# Mutating a minibinder against a DinB-like protein

The surface this binder covers combines helices bearing acidic, polar and nonpolar side chains with loops that present a leucine and a tryptophan. It belongs to a DinB-like domain-containing protein from Actinomycetes, and the binder is a helical miniprotein of 91 residues.

Target sequence: MNSIEILTDLAQRPVEAAKRLPALTPEQLNAHPGEHPNSVAWLLWHSGREVDAQLSDLTGDEALWESFRDRFGLGQLGDTVGLGHTPEEAAAIQVDDQRLLVDYLETTLGSLVRYVSELSENDLGEIIDENWSPPVTRGVRLTSIIDDAAVHVGQAAYAAGAVTG

Starting binder: MNLRKLKKIVEEILDLIEEVEGGNPEKVKKAKKDVRQLWAGFEYEVSGTNPDPDAELSASRMFMFRHDLKKILQKYGLSKENIEAILSLLQ

Structure prediction before any mutation:
């Protein structure tokens, strides 16, 4: 298994984990177990947004969010990736449709998998973002995108357990 | 880049916003409030996974911070030139 095949395998895992979540009611999706500001809905939305925004930057293509925005109905609040949300702003990320959340994540990670599958291993060493010191290579960006999605979907699974238990 | 360095850069960002938009005190007030909130949420998220403020921030976290900062500055109508000057502080 080469590095491209490894990245492809890892990129698919957060989607499969999200699909294995139990069916949650809208109340459970938007609940705050332990009074934590990040609900299951927030965590799934954030995971899709961070993959989408970073992939859009890599490809230069319009973010997939443009075709999902109206269905989510979150207004300008949904146009960020949510990193600086206050508890009130995080609570305002309310999504009653679990299938929509999973569809967005699946669509964004599916596009990431397609992007990765067309790369050679040498492409991973290419500098793709010079806004930072040191500059960011494609491999570093892809690893970071996948890791962040895995962490937040894992948090969603824990929160789902908390709200169903 | 780490949380300790980024905190200092955020203070520089707040000062630069006031410098470039000082003729519009309501814009400055609102933009600085939102940047402070971005920092607070970012620090909370990162510290929750690694409490060491000297630990290296991931490329994804730095991208997301820059992305949301840019959205804040655009929300309050800062010029493209001023936005780029502010974002350059992150380098």
């Amino acid at each position: 298994m080469n590095s491209i095949e490894i990245l492809t395998d890892l990129a698919q895992r957060p989607v499969e984990a999200a699909k294995r979540l139990p069916a949650l009611t809208p109340e459970q999706l938007n609940a705050h177990p332990g009074e934590h500001p990040n609900s299951v809905a927030w965590l799934l939305w954030h995971s899709g947004r961070e993959v989408d925004a970073q992939l859009s930057d890599l490809t230069g293509d319009e973010a997939l969010w443009e075709s999902f925005r109206d269905r989510f109905g979150l207004g300008q609040l949904g146009d960020t990736v949510g990193l600086g949300h206050t508890p009130e702003e995080a609570a305002a990320i309310q999504v009653d449709d679990q299938r929509l959340l999973v569809d967005y994540l699946e669509t964004t990670l599916g596009s990431l998998v397609r992007y990765v599958s067309e790369l050679s291993e040498n492409d991973l060493g290419e500098i793709i973002d010079e806004n930072w010191s040191p500059p960011v290579t494609r491999g570093v960006r892809l690893t970071s995108i996948i890791d962040d999605a895995a962490v937040h979907v894992g948090q969603a699974a824990y929160a789902a357990g908390a709200v169903t238990g | 880049m780490n949380l300790r360095k980024l905190k200092k850069i955020v203070e520089e960002i707040l000062d630069l916003i006031e410098e470039v938009e000082g003729g519009n005190p309501e814009k400055v007030k609102k933009a600085k409030k939102d940047v402070r909130q971005l920092w607070a949420g970012f620090e909370y998220e990162v510290s929750g996974t690694n409490p060491d403020p000297d630990a290296e921030l991931s490329a994804s976290r730095m991208f997301m911070f820059r992305h949301d900062l840019k959205k804040i500055l655009q929300k309050y109508g800062l010029s493209k030139e001023n936005i780029e000057a502010i974002l350059s502080l992150l380098q």

Every structure and outcome here reflects a computed view of the interface rather than a measurement. Each trial mutates the template, meaning the best binder so far, beginning with the starting sequence.

## Trial 1: F63Y and L90V

Binder F63, on helix 3, rests against target A53, Q54, D57 and R141, while binder L90, in the tail, touches target W132. What happens when the ring gains a hydroxyl and the leucine shrinks?

Result: The pair is computed to be strongly unfavorable, with no reliable placement on the target. Neither mutation can be blamed alone.

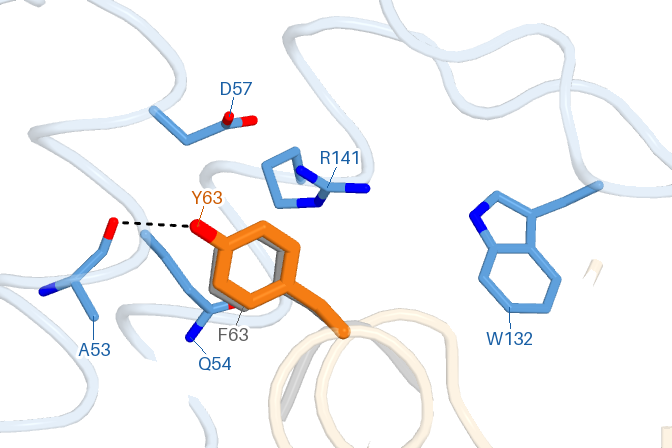
F63Y by target A53, Q54, D57 and R141, with the old side chain gray, the new one orange and target residues blue. In every panel, a dashed line is a polar contact in that particular model; a bond that most other predictions lack is treated as absent in the text.

## Trial 2: S60Y

On helix 3, binder S60 hydrogen-bonds to target Q54 and touches target S144. How does tyrosine fare here?

Result: The variant is expected to be a much weaker binder, and its position is uncertain. The ring probably needs more room than the site offers.

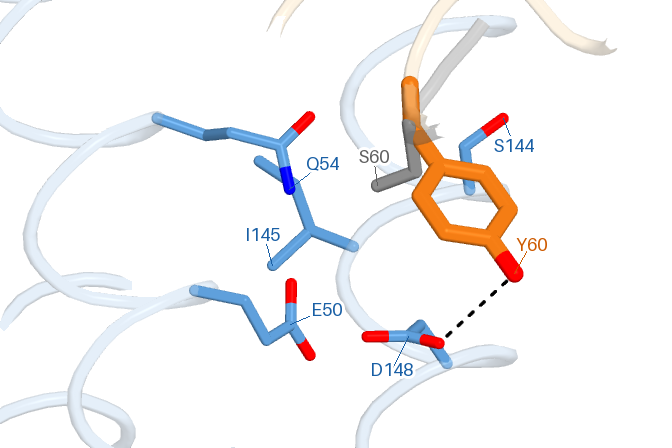
S60Y among target E50, Q54, S144, I145 and D148.

## Trial 3: R66Q and D68Y

Binder R66 lies against target N131 and W132. Binder D68, also on helix 3, touches target T80 and hydrogen-bonds to the target backbone at V81, G82 and L83. What follows from replacing both charged residues?

Result: The mutations are expected to reduce affinity sharply. No dependable complex emerges, so their effects cannot be separated.

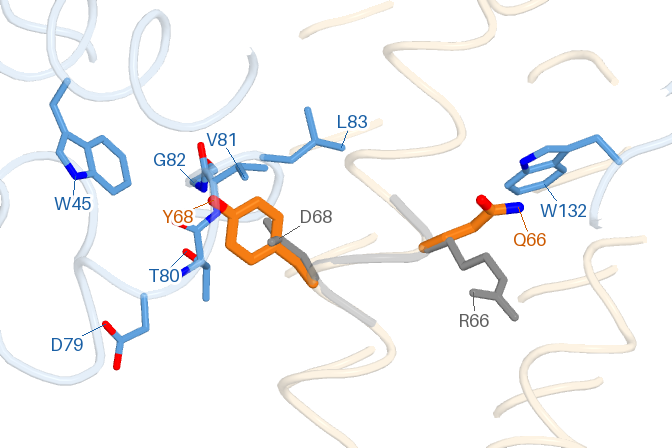
R66Q and D68Y, overlaid on the template's pose, near target T80, V81, L83 and W132.

## Trial 4: F63H

How does histidine compare with binder F63 against target A53, Q54, D57 and R141?

Result: Histidine is computed to be highly unfavorable, leaving the binding mode unresolved. A smaller, more polar ring probably fills this site less well.

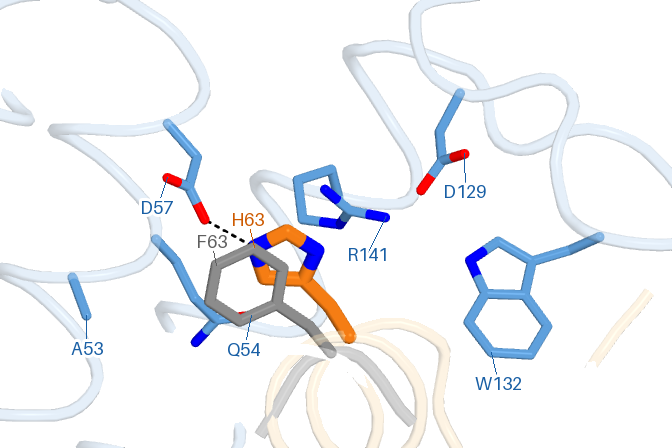
F63H beside target A53, Q54, D57 and R141.

## Trial 5: E45W and D68L

Binder E45, on helix 2, hydrogen-bonds to target H152, and binder D68 holds the target backbone from V81 to L83. What if both acids become hydrophobic?

Result: A far weaker binder is expected, with no settled orientation. Tryptophan may crowd the area around target H152, though the leucine could also contribute.

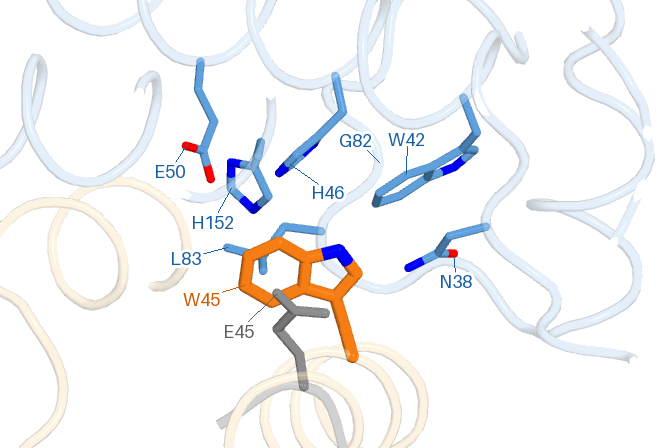
E45W near target W42, H46, E50 and H152.

## Trial 6: F63Y and M64W

Binder M64 touches target E50 and V81, next to where binder F63 meets target A53, Q54, D57 and R141. What does enlarging both do?

Result: This is computed to be very unfavorable, and the binder cannot be placed reliably. Both variants carrying F63Y fare badly, which casts suspicion on the hydroxyl without isolating it.

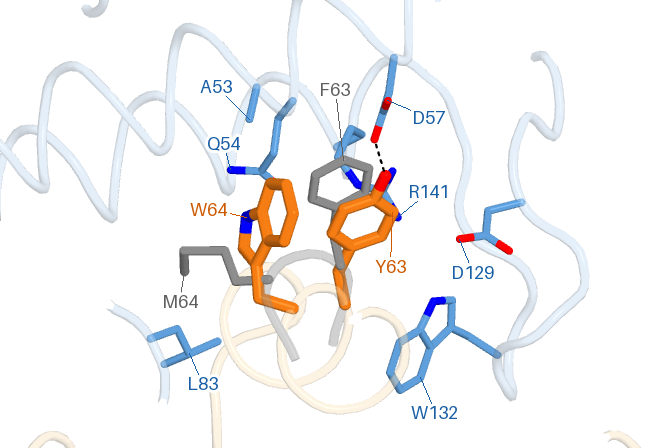
F63Y and M64W with target A53, Q54, D57, L83 and R141.

## Trial 7: S60P and H67R

Binder S60 bonds to target Q54, and binder H67, farther along helix 3, contacts target T80. How do proline and arginine perform?

Result: Together they are expected to reduce affinity greatly, and no clear arrangement is predicted. Proline lacks both serine's hydroxyl and its backbone NH, a plausible cost, but arginine's share is unknown.

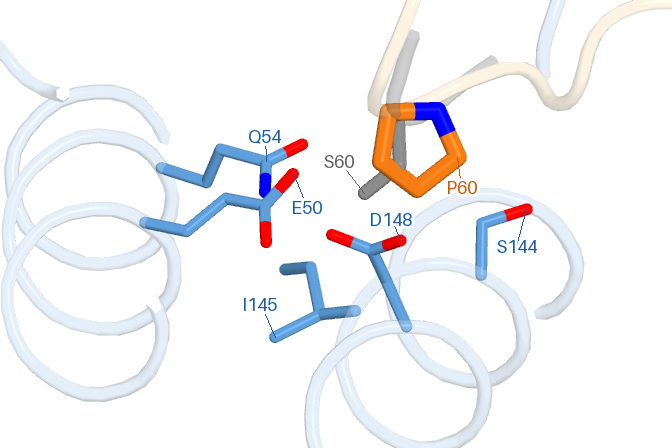
S60P beside target Q54, S144 and I145.

## Trial 8: S60N

What happens when asparagine, also polar, takes the place of binder S60 by target Q54 and S144?

Result: The variant is expected to be a weaker binder, again without a trustworthy pose. The penalty is milder than tyrosine's, suggesting that size matters here.

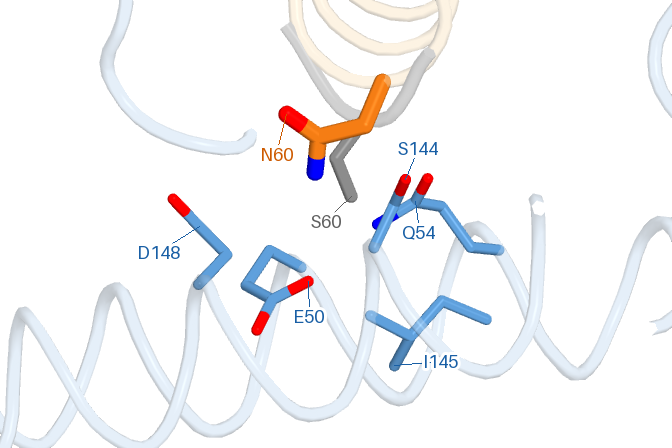
S60N near target Q54, S144 and D148.

## Trial 9: M62K

Binder M62, on helix 3, leans on target W132. What is the effect of a lysine?

Result: M62K is expected to enhance affinity and enters the template. Lysine keeps the tryptophan contact, perhaps because a long chain with a positive tip suits an aromatic face. Binder S60 gains hydrogen bonds to target S144 and the backbone of target I145, while binder Q91 stops packing against target N131.

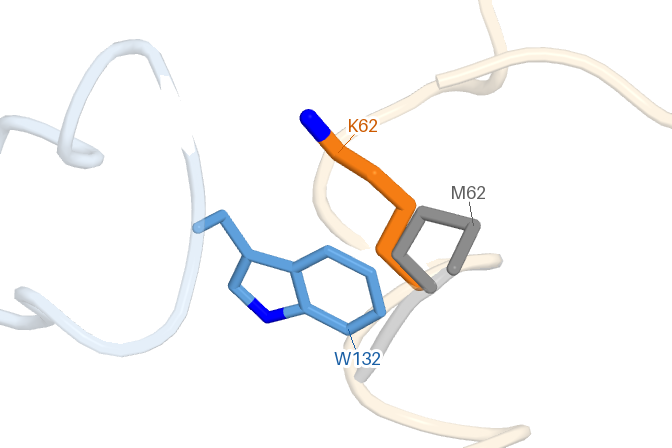
M62K next to target W132.

## Trial 10: R61M

Binder R61, on helix 3, only grazes target L83. Does an uncharged methionine change anything?

Result: The mutation is computed to be neutral, and the template keeps arginine. Methionine makes equally faint contact, which may explain the tie.

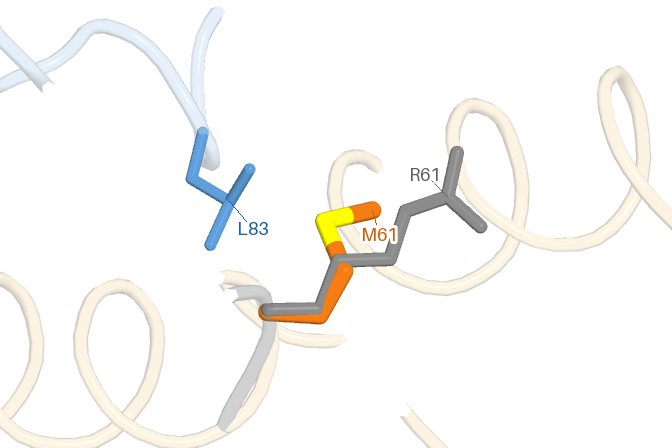
R61M beside target L83.

## Trial 11: Q37N

On helix 2, binder Q37 touches target T86. What comes of shortening it by one carbon?

Result: A stronger binder is expected, and Q37N is carried forward. Asparagine still touches target T86, binder M64 gains contact with target H46, and binder D68 regains its hydrogen bond to the backbone of target G82. The shorter amide may let the binder settle differently.

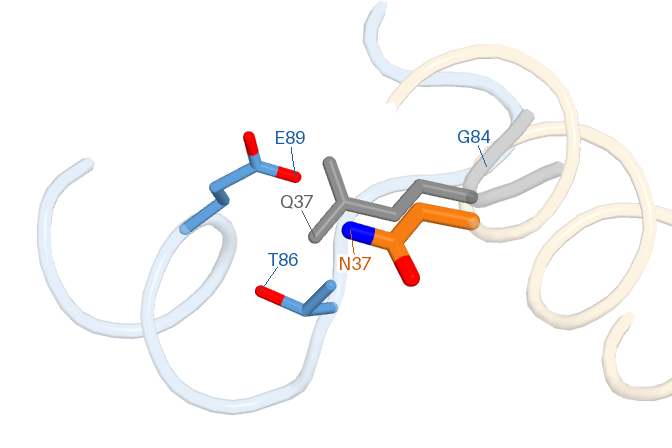
Q37N with target G84, T86 and E89.

## Trial 12: Y44Q

Binder Y44, on helix 2, sits against target P37. What if glutamine replaces it?

Result: Predicted affinity is essentially unchanged, so the template stays. Glutamine finds no lasting partner, and binder M64 loses contact with target H46, suggesting that these contacts count for little in this template.

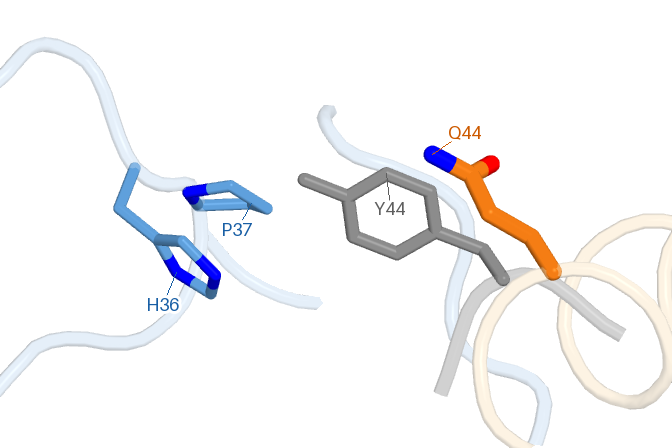
Y44Q near target H36 and P37.

## Trial 13: K62R and F63E

Binder K62 meets target W132, and binder F63 lies against target residues including D57 and R141. How does an arginine and glutamate pair compare?

Result: The combination is computed to be strongly unfavorable and yields no convincing complex. Glutamate gives up ring packing and may repel target D57, although its effect is not isolated.

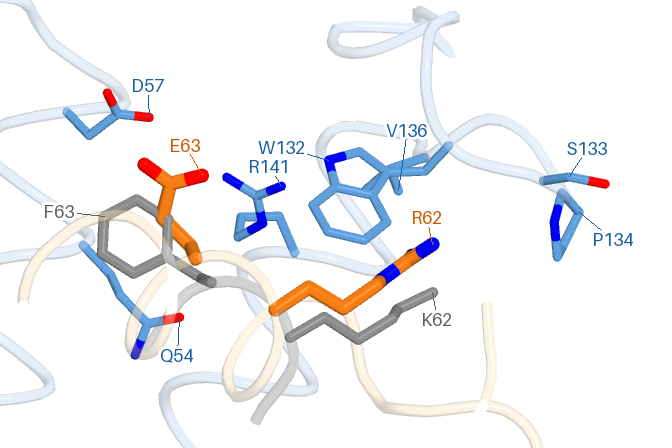
K62R and F63E among target Q54, D57, W132 and R141.

## Trial 14: R61M and L90I

Binder R61 brushes target L83, and binder L90 rests on target W132. What happens when methionine is paired with a leucine isomer?

Result: The pair is expected to reduce affinity. Both contacts persist, but binder R66 loses its hydrogen bond to target N131 and its packing against target W132. Since R61M alone is neutral in an earlier template, isoleucine's different branching is the likelier cause.

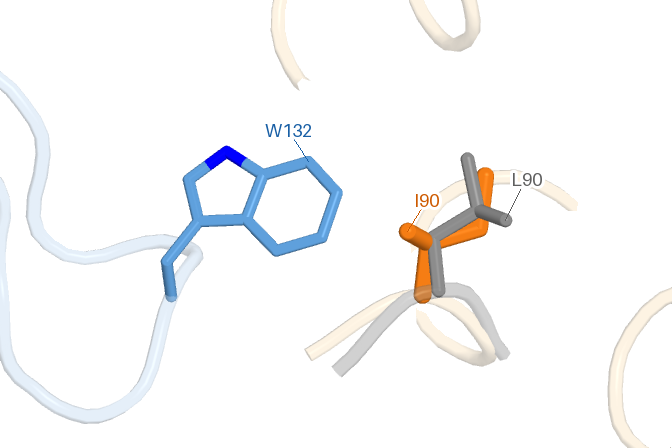
L90I beside target W132.

## Trial 15: G48E and H67Y

Binder G48, on helix 2, has no stable partner, and binder H67 now only skims target R49, A53, D79, T80 and V81. What do larger side chains do?

Result: The change is computed to be favorable, and both mutations join the template. Binder E48 hydrogen-bonds to target H36. Binder Y67 hydrogen-bonds to target R49 and packs against target A53, T80 and V81. Longer reach probably helps, at either position or both.

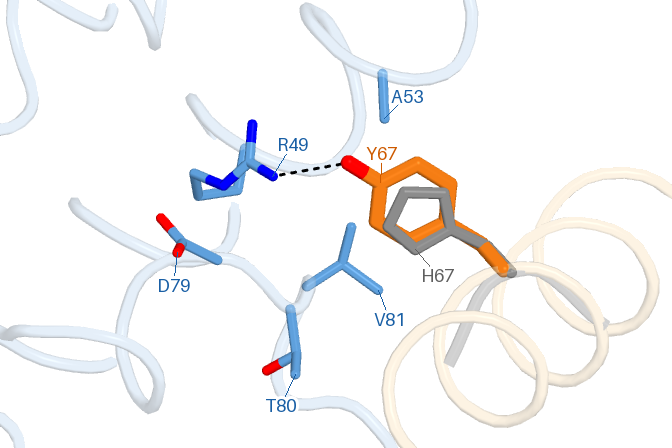
H67Y with target R49, A53, D79, T80 and V81.

## Trial 16: T49V and D68V

Binder T49, on helix 2, makes no consistent contact. Binder D68 touches target T80 and V81 and bonds to that loop's backbone. How does valine fare at both positions?

Result: The variant is expected to be a much stronger binder and becomes the template. Binder V49 meets target V151, and binder V68 meets target L83. Binder Y44 gains a hydrogen bond to target H36 and packing on target P37, and binder E45 bonds to target H46. Binder S60 loses hydrogen bonds to target S144 and I145.

Compact nonpolar packing seems to outweigh the lost polar bonds, though neither valine is tested alone. The earlier tyrosine and leucine at binder position 68 may fit less well, or their companion mutations may be responsible.

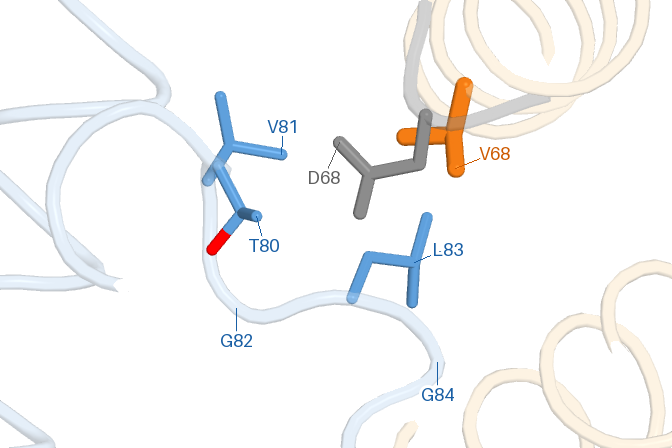
D68V along target T80, V81, G82, L83 and G84.

## Trial 17: E18Q

Binder E18, on helix 1, lies away from the target. Does removing its charge matter?

Result: No appreciable change in affinity is expected, and the template stands. Glutamine also makes no sustained contact, which probably explains this.

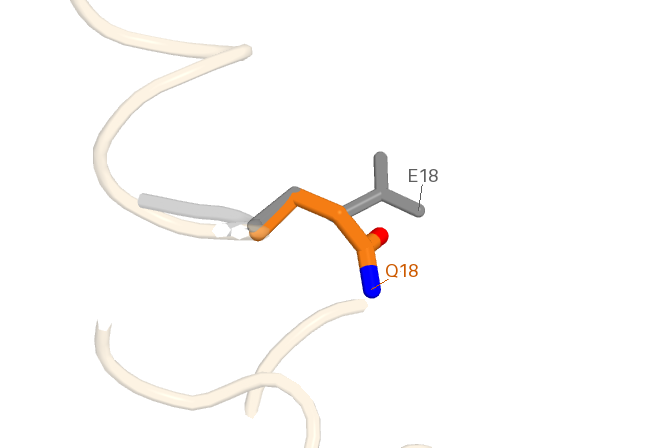
E18Q, with no target residue near enough to draw.

## What this target wants from a binder

The best design comes from trial 16 and carries Q37N, G48E, T49V, M62K, H67Y and D68V. It is expected to bind far more strongly than the start, and its interface is predicted with confidence.

Final binder: MNLRKLKKIVEEILDLIEEVEGGNPEKVKKAKKDVRNLWAGFEYEVSEVNPDPDAELSASRKFMFRYVLKKILQKYGLSKENIEAILSLLQ

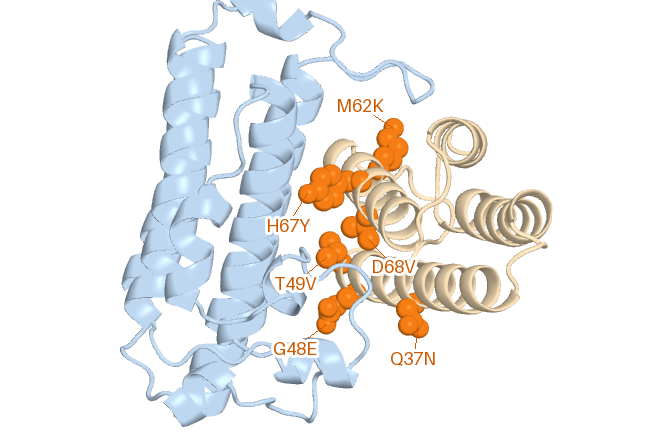
The final complex, with the target pale blue, the binder pale orange and side chains that differ from the start as orange spheres.

On binder helix 3, the predictions favor a small serine at 60 by target Q54 and S144, and phenylalanine at 63 against target Q54, D57 and R141. Binder M64 and Y67 extend that packing to target A53. Around target W132, they favor lysine at binder position 62 and leucine at 90, alongside binder R66. Binder R61, though replaceable earlier, forms salt bridges with target E50 and D148 in the final model.

The predictions also favor valines at binder positions 49 and 68, facing target V151 and L83. On binder helix 2, the preferred design has asparagine at 37 and hydrogen-bonding side chains at 44, 45 and 48 for the target's histidines, although binder E45 sits near the like charges of target E50 and D148.

They argue against larger residues at binder position 60 and more polar replacements at 63. With less certainty, because these come only in pairs, they also disfavor proline at 60, tryptophan at 45 or 64, bulky residues at 68, and valine or isoleucine at 90.